Edits to a minibinder against restriction endonuclease subunit S

The target, from bacterial restriction endonuclease subunit S: MGSLFSFSKGDVDVQNKHIDGKGEFFVNSGVTNRGIKGKTDYPAKIFPAGTITIDFFGNAFYRNYRYKLATHNHVFSLTGECLKNDSIGPYLIGAMAYLPKKYAFSNMATVPSLEREEIMLPTQEDGTIDFDLMTRFITAIEKLVIEDVVDWADKKIAATKQVTNIE

The starting binder, our first baseline: EFDLLEFLFKILEELADQIQDPEKRKKIKKKIEKLLKKMYKNSGEDPKEMDKYVEKRLERQAGFPFKFKKFKIE

Structure prediction before any mutation:
């Protein structure tokens, strides 16, 4: 984990009273609504889209929007060059699915503990990460849904030109 | 250890969560759950057979033999 990503933390203690529906999404820990607690215009660091957040229970989410991030070591932001390809994030979320079984209330994740995590990734013949295989795998999974759902083509078109809802 | 079904489910859930319209997102998530239940039934309701069924299905969709490889980045 630490060799793939740079970890960063929130900088300002945004409180519930600051969540007023204006500004950027505010992300904290927990799975409810993917950790999004609302929107806030309270001044704080804005984290870019194309990143992953991991909370102290090991819940990981790919963030395809800007956000402000909770403090007190509740949740961490991960950036990496590989995440510029929008298929890589979802693959990594799957590869991190074990984290909530490892981290719990009595054994919370920290930046050092997450930096020591090892995730299973495909490799090319030269031992480097096979990002093309990861992309093809994500494409195959999307097609898997299509064999039982007619509207995948509409989702694919939207992903390249505009947001379009499936069905 | 590596759980293929958990891996697949989390990916599908993450992809569905990219859909901004909440009603359409709910419909897609419901379709994903229906798909996974159908696959589990077709596997004989056995987790080991479910993993094999999922791998076989993904190989057809990808058009090549698809196997998960271990890679440690330390």
């Amino acid at each position: 984990m630490g060799s793939l990503f740079s970890f960063s933390k929130g900088d300002v203690d945004v409180q519930n009273k600051h969540i007023d529906g204006k500004g950027e999404f505010f992300v904290n820990s927990g799975v409810t609504n993917r950790g999004i607690k609302g929107k806030t215009d309270y001044p704080a660091k804005i984290f870019p889209a194309g990143t992953i957040t991991i909370d102290f229970f090991g819940n990981a989410f790919y963030r395809n929007y800007r956000y402000k991030l909770a403090t007190h070591n509740h949740v961490f932001s991960l950036t990496g060059e590989c995440l510029k390809n929008d298929s890589i994030g979802p693959y990594l979320i799957g590869a991190m699915a074990y984290l909530p079984k490892k981290y719990a209330f009595s054994n919370m994740a920290t930046v050092p503990s997450l930096e020591r995590e090892e995730i299973m990734l495909p490799t090319q013949e030269d031992g480097t990460i096979d990002f093309d295989l990861m992309t093809r795998f994500i494409t195959a999974i999307e097609k898997l849904v299509i064999e039982d759902v007619v509207d995948w083509a509409d989702k694919k078109i939207a992903a390249t030109k505009q947001v379009t809802n499936i069905e | 250890e590596f759980d293929l079904l958990e891996f697949l489910f989390k990916i599908l859930e993450e992809l569905a969560d990219q859909i901004q319209d909440p009603e359409k997102r709910k419909k897609i998530k419901k379709k994903i759950e229906k798909l996974l239940k159908k696959m589990y039934k077709n596997s004989g309701e056995d987790p080991k057979e479910m993993d094999k069924y999922v791998e076989k299905r993904l190989e057809r969709q990808a058009g090549f033999p698809f196997k998960f490889k271990k890679f440690k980045i330390e």

Every structure and outcome here came from computer prediction, not from measurement.

1. We began with K27R in the binder's second helix, where the lysine had no lasting contact with the target. With this edit, binding was predicted to stay about the same. The arginine found no steady partner either, and the baseline stood.

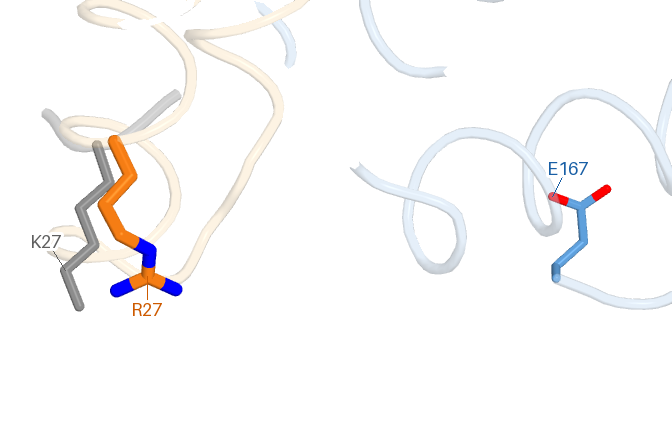
K27R near target E167, with the old side chain gray, the new one orange and target residues blue. In every panel, a dashed line is a polar contact in that particular model; the text counts only contacts that most of the models share.

2. Next came I11R/M39A/F66I/I73T. Binder I11 lay against target Y91, G94, F137, I138 and I141, F66 against target L133 and F137, and I73 against target L4 and I129; M39 had no steady partner. This mutant was expected to be far less able to bind and was dropped. It could not be placed reliably. Forcing charged arginine into a hydrophobic patch was a plausible cause, though no edit was tested alone.

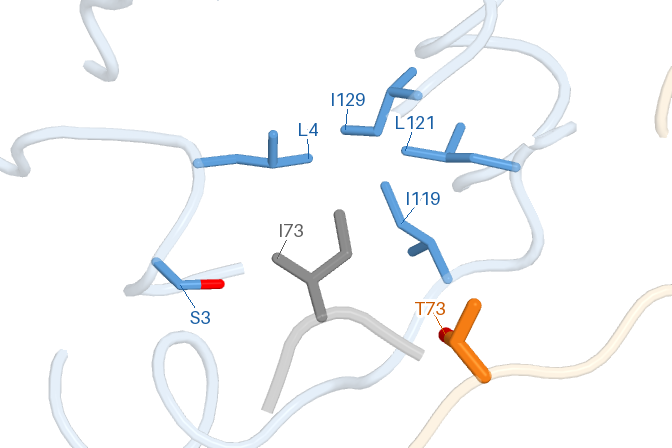
I73T, laid onto the earlier pose, with target L4, I119, L121 and I129.

3. In L8Y/E14S/I28V/N42E, binder L8 had touched target I141, while I28 and N42 had no steady partners. E14 had a salt bridge to target R34, a hydrogen bond to the Y62 backbone, and contact with P90 and I93. Predicted affinity went up, making this the baseline. Y8 kept target I141, and S14 kept only P90 and I93. Binder Q18 now hydrogen-bonded to target Y62 and N64, so perhaps the small serine let the helix settle differently, but the credit could not be divided.

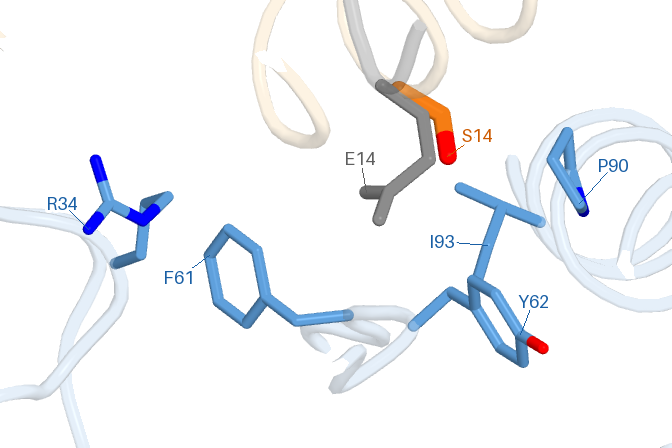
E14S with target R34, Y62, P90 and I93.

4. Then came F7N/L12Y/F68I/F71E. In the first helix, F7 rested on target Y91, G94, A95 and F137, and L12 on target V145. In the binder's strand, F68 covered target M120 to P122, while F71 met target L121, T123 and I129 and paired backbones with I119. Here, predicted binding got much worse, and the baseline stayed. No trustworthy pose emerged, possibly because polar side chains had replaced rings on two largely hydrophobic surfaces.

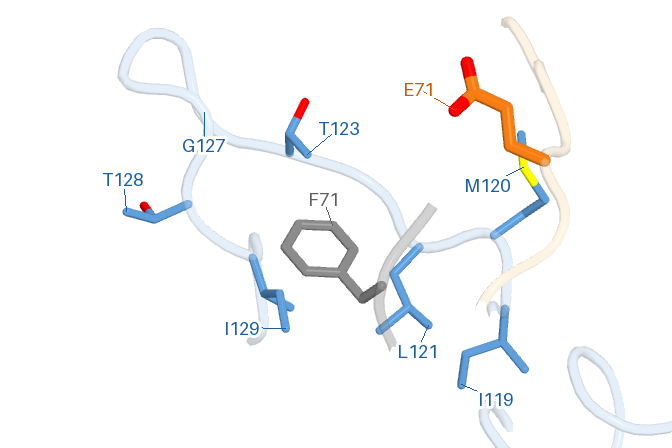
F71E, laid onto the earlier pose, with target I119, L121, T123 and I129.

5. The binder was altered by E6L, replacing a first-helix glutamate that touched target A97 and formed a salt bridge with K101. Its modelled grip tightened, and the edit joined the baseline. Leucine kept only A97, while binder L12 and L15 gained target I146. A nonpolar, helix-favoring residue beside alanine was apparently worth more than the salt bridge.

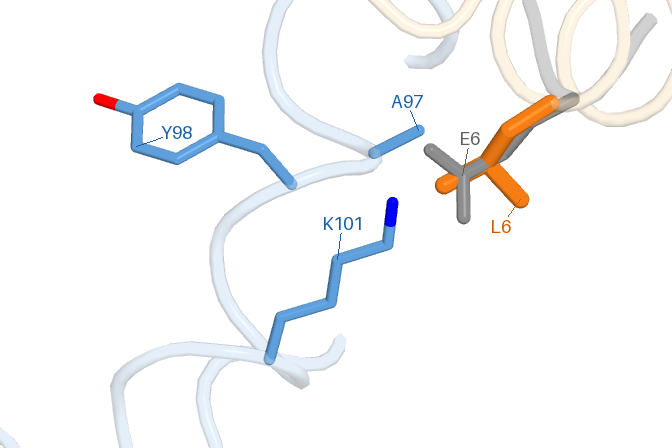
E6L with target A97, Y98 and K101.

6. F71I changed only the strand phenylalanine lying on target L121, T123 and I129. Bearing this edit, the binder was predicted to bind less strongly, so phenylalanine stayed. Isoleucine kept the backbone bond to target I119 and reached M1, but lost T123; binder F66 and F68 also left target P122. Hydrophobicity alone seemed insufficient, with the ring's shape probably helping to seat this segment.

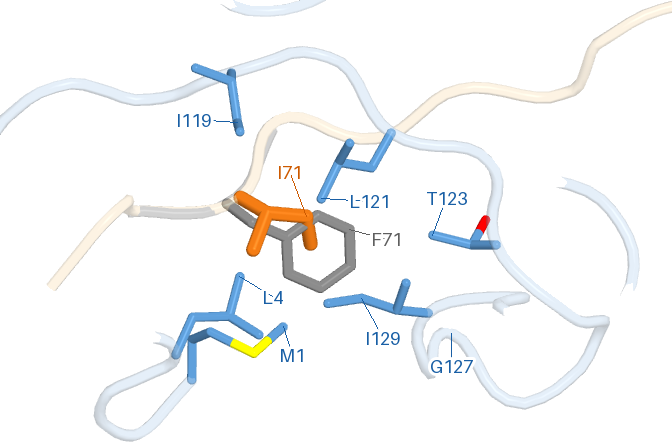
F71I with target M1, I119, L121, T123 and I129.

7. K67V sat in the loop before the strand, where the lysine's backbone hydrogen-bonded to target T123. With valine introduced, binding was predicted to weaken, and the edit was discarded. V67 only grazed target L133, and neighboring binder F66 lost target P122 and L133. Valine can make the same backbone bonds, so their loss suggested that its branched side chain favored another loop shape.

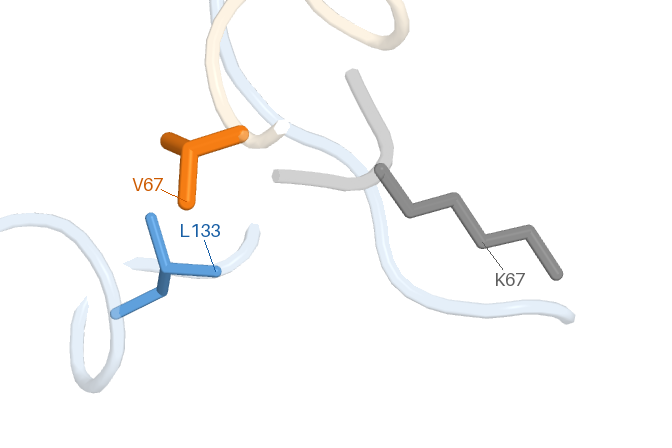
K67V with target L133, the old binder laid onto the new pose.

8. In E23I/F64I/F71Y/E74Q, binder E23 had touched target I157, F64 target F137, and F71 target L121, T123 and I129. E74 only skimmed target S3, F5 and E115. This mutant was expected to be less able to bind and was set aside. I23 kept its partner and Q74 stayed marginal, but I64 lost target F137, and Y71 held only T123, without the backbone bond. Tyrosine's hydroxyl may have fitted poorly, though the other edits could have contributed.

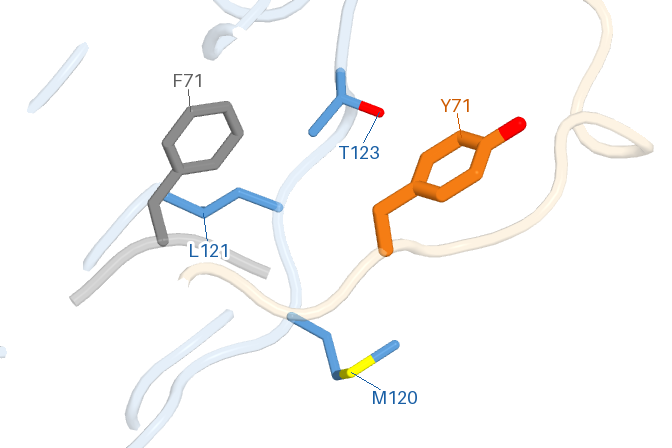
F71Y with target M120, L121 and T123, the old binder laid onto the new pose.

9. F7L/D17L/Q18S/F71A changed the rings resting on target Y91 and L121, along with D17, which touched target R34, and Q18, which met target Y62 and hydrogen-bonded to N64. Predicted affinity went down, leaving the baseline in place. The binder shifted: L7 lost target A95, L17 stayed on R34, S18 made only faint contact, and A71 kept just a backbone bond, now to L121. Smaller side chains probably left too little to hold the pose.

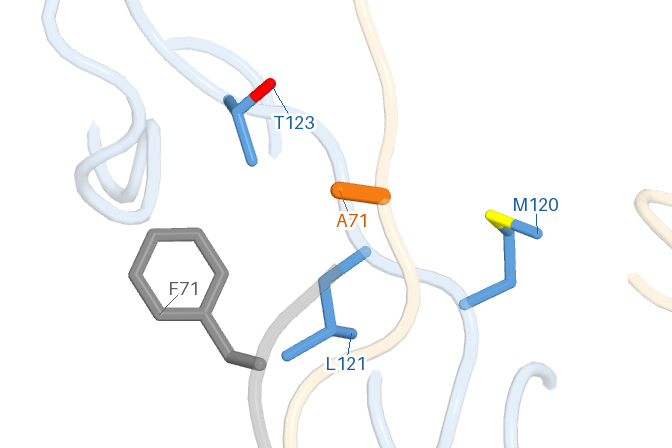
F71A with target M120, L121 and T123, the old binder laid onto the new pose.

10. Next was L15I/Q61L/F66W/E74G. Binder L15 lay on target P90, I138, E142 and I146, Q61 on target L144, and F66 on target P122, L133 and F137; E74 made only glancing contact. This time computed binding got better, and all four edits entered the baseline. I15 met target P90, I141 and E142, L61 reached F137 and I166, W66 added Y91, and G74 paired backbones with E115. Fuller hydrophobic cover around target F137 and a flexible terminus were both plausible reasons, neither isolated.

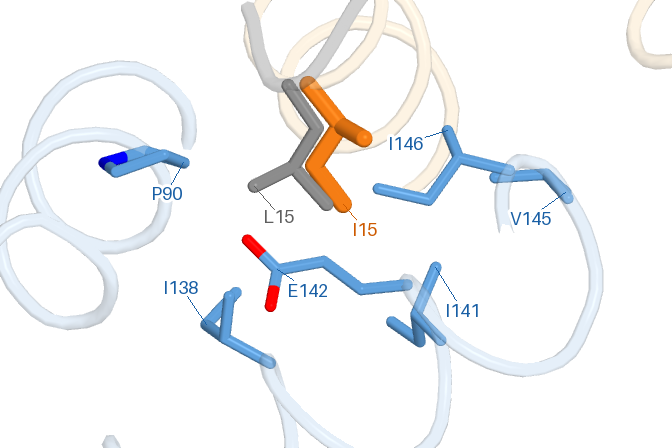
L15I with target P90, I138, I141, E142 and I146.

11. The binder was altered by L35I, at a second-helix position that just brushed target V145. Its predicted grip was essentially unchanged, and the edit was not kept. Isoleucine brushed the same residue, suggesting that this peripheral site hardly distinguished the two isomers.

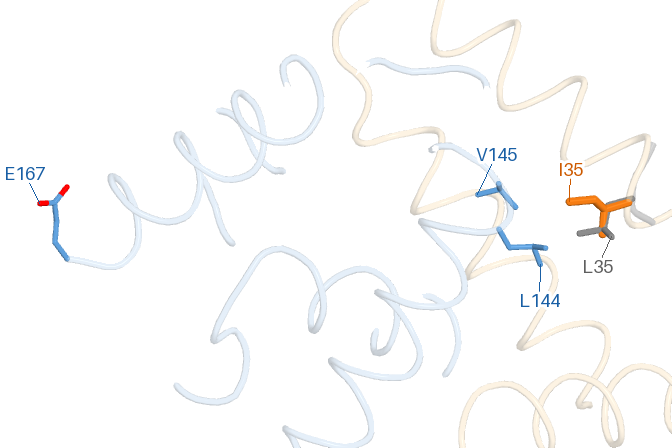
L35I with target L144, V145 and E167.

12. In D3M/K70M/F71M/K72F, binder D3 had grazed target K101. K70 had lain on target E118 and M120, F71 on the patch around target L121, and K72 on target E118, with a backbone bond to L4. Bearing these edits, the binder was predicted to bind far less strongly, so none was kept. The pose moved. M3 stayed marginal, M70 spread over target M120 to P122, and F72 met E118 and M120, while M71 touched T123 and paired with L121 instead of I119. The strand had apparently slipped along the target.

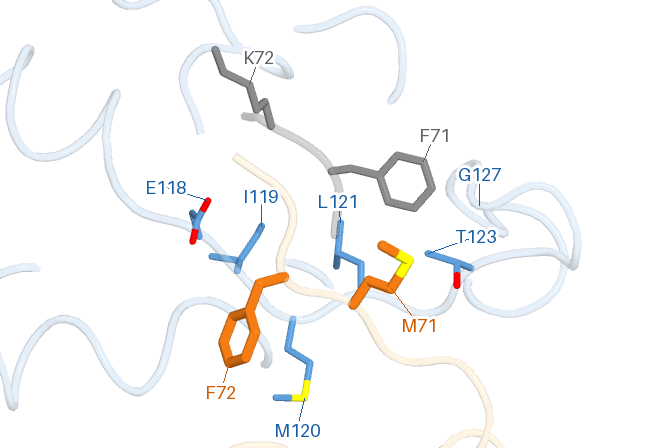
F71M/K72F with target E118 to L121 and T123, the old binder laid onto the new pose.

13. F7N/Q18L/Q20W/F71H replaced the rings on target Y91 and L121, plus two glutamines: Q18 hydrogen-bonded to target Y62 and N64, and Q20 bonded to target N64 and touched Y65. With these edits, binding was predicted to weaken sharply, and the baseline held. The mutant had no dependable placement. As in mutant 4, making both phenylalanine positions more polar was a likely, unproven cause.

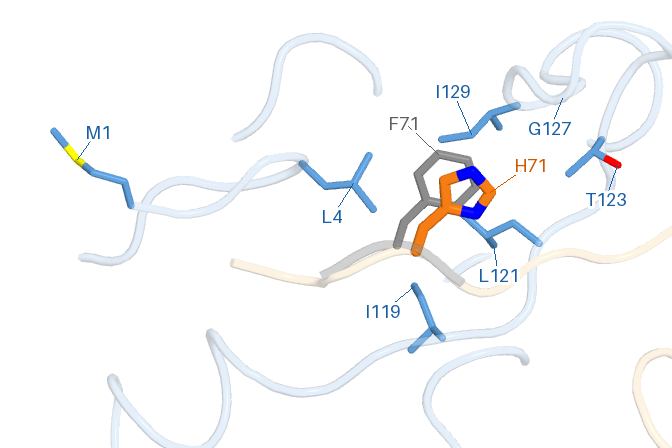
F71H with target M1, L4, L121, T123 and I129.

14. In D3E/K10L/W66M/I73F, binder D3 had skimmed target K101, K10 had touched target A97, and W66 had spanned target Y91, P122, L133 and F137. I73 had nestled among target F5, F7, M96, L114 and I119. This mutant was expected to be less able to bind and was not adopted. E3 had no steady partner, L10 kept target A97, and F73 reached further, to I54 and L99, but M66 held only L133. Losing tryptophan's broad ring may have outweighed any gain, or F73 may have crowded its pocket.

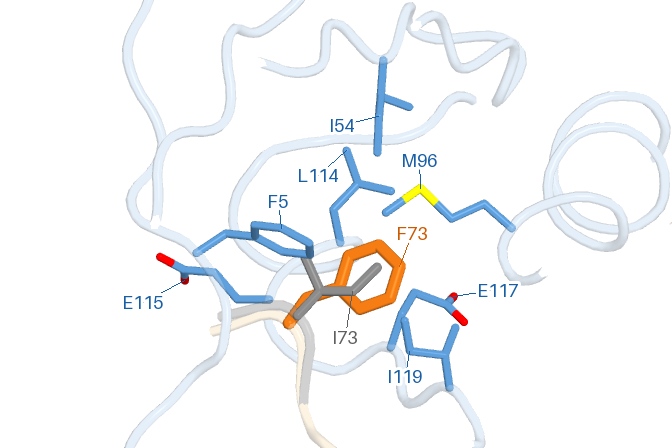
I73F with target F5, I54, M96, L114 and I119.

15. Q18M replaced the first-helix glutamine that lay against target Y62 and N64 and hydrogen-bonded to both. Predicted affinity stayed about the same, and so did the baseline. Methionine lost the bond to target Y62, kept the backbone bond to N64, and added D86 and P90. Extra packing seemed to offset the lost polar contact.

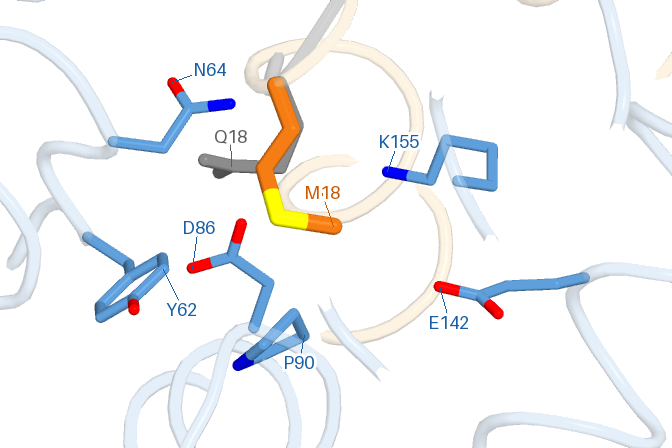
Q18M with target Y62, N64, D86 and P90.

16. K27E reversed the charge of a lysine that by now touched target V149. As for modelled binding, it stayed about where it was, and lysine remained. Glutamate touched the same valine. Together with K27R, this suggested that charge mattered little here.

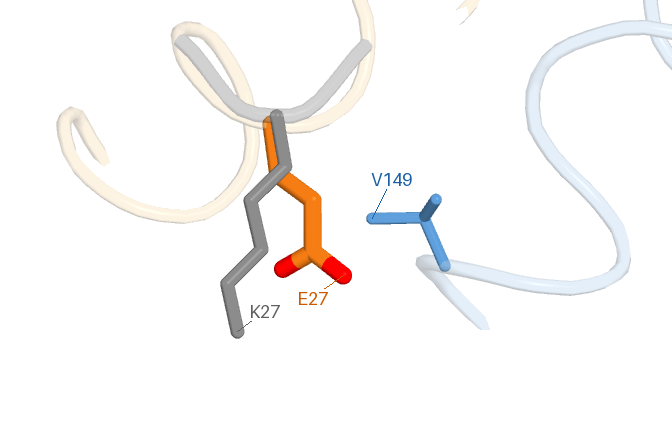
K27E with target V149.

17. In Q20I/R60W/K70F/K72Y, binder Q20 had met target N64 and Y65, and R60 had grazed target I166. Both strand lysines had touched target E118, with K72 also bonding to the target's L4 backbone. Its predicted grip was greatly loosened, and the mutant was dropped. I20 and W60 made little contact. The pose shifted, with F70 on target M120 to P122 and Y72 on E118 and M120, while binder W66 lost target P122 and L133. As in mutant 12, hydrophobic replacements for the lysines may have drawn the strand out of position.

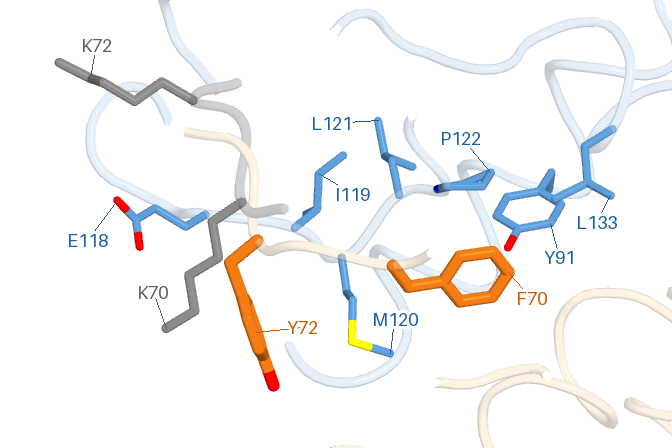
K70F/K72Y with target E118 to P122, the old binder laid onto the new pose.

The best design was mutant 10, carrying E6L/L8Y/E14S/L15I/I28V/N42E/Q61L/F66W/E74G, and it was predicted to bind far better than the start: EFDLLLFYFKILESIADQIQDPEKRKKVKKKIEKLLKKMYKESGEDPKEMDKYVEKRLERLAGFPWKFKKFKIG

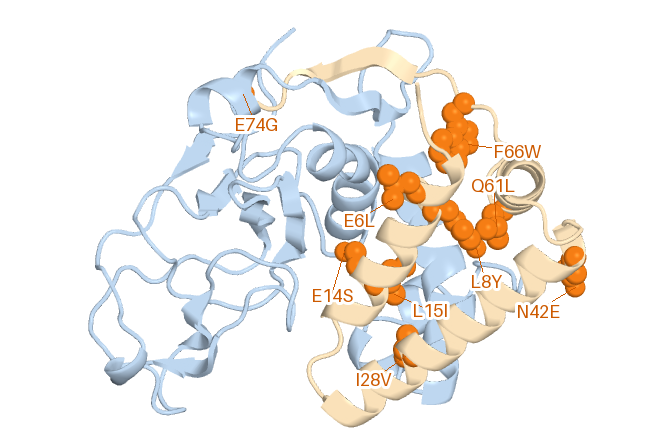
The final complex, with the target pale blue, the binder pale orange and side chains that differ from the start as orange spheres.

What did this target want? The predictions favored hydrophobic cover of its helical face around Y91, G94 and F137, supplied by binder F7, I11, I15, L61 and a large aromatic at 66. Leucine at 6 beat glutamate beside target A97. They also favored a binder strand hydrogen-bonded along the target's backbone, with F71 against target L121 and I129, hydrophobic I73 in the neighboring pocket, and lysines at 67, 70 and 72. At the edges, binder 27 tolerated either charge, 18 glutamine or methionine, and 35 leucine or isoleucine.

The predictions argued against valine at 67 and against replacing F71, since every mutant that changed it fared worse. Polar residues at 7 or 11 and hydrophobic ones at 70 and 72 also looked best avoided, though that evidence came only from combined edits.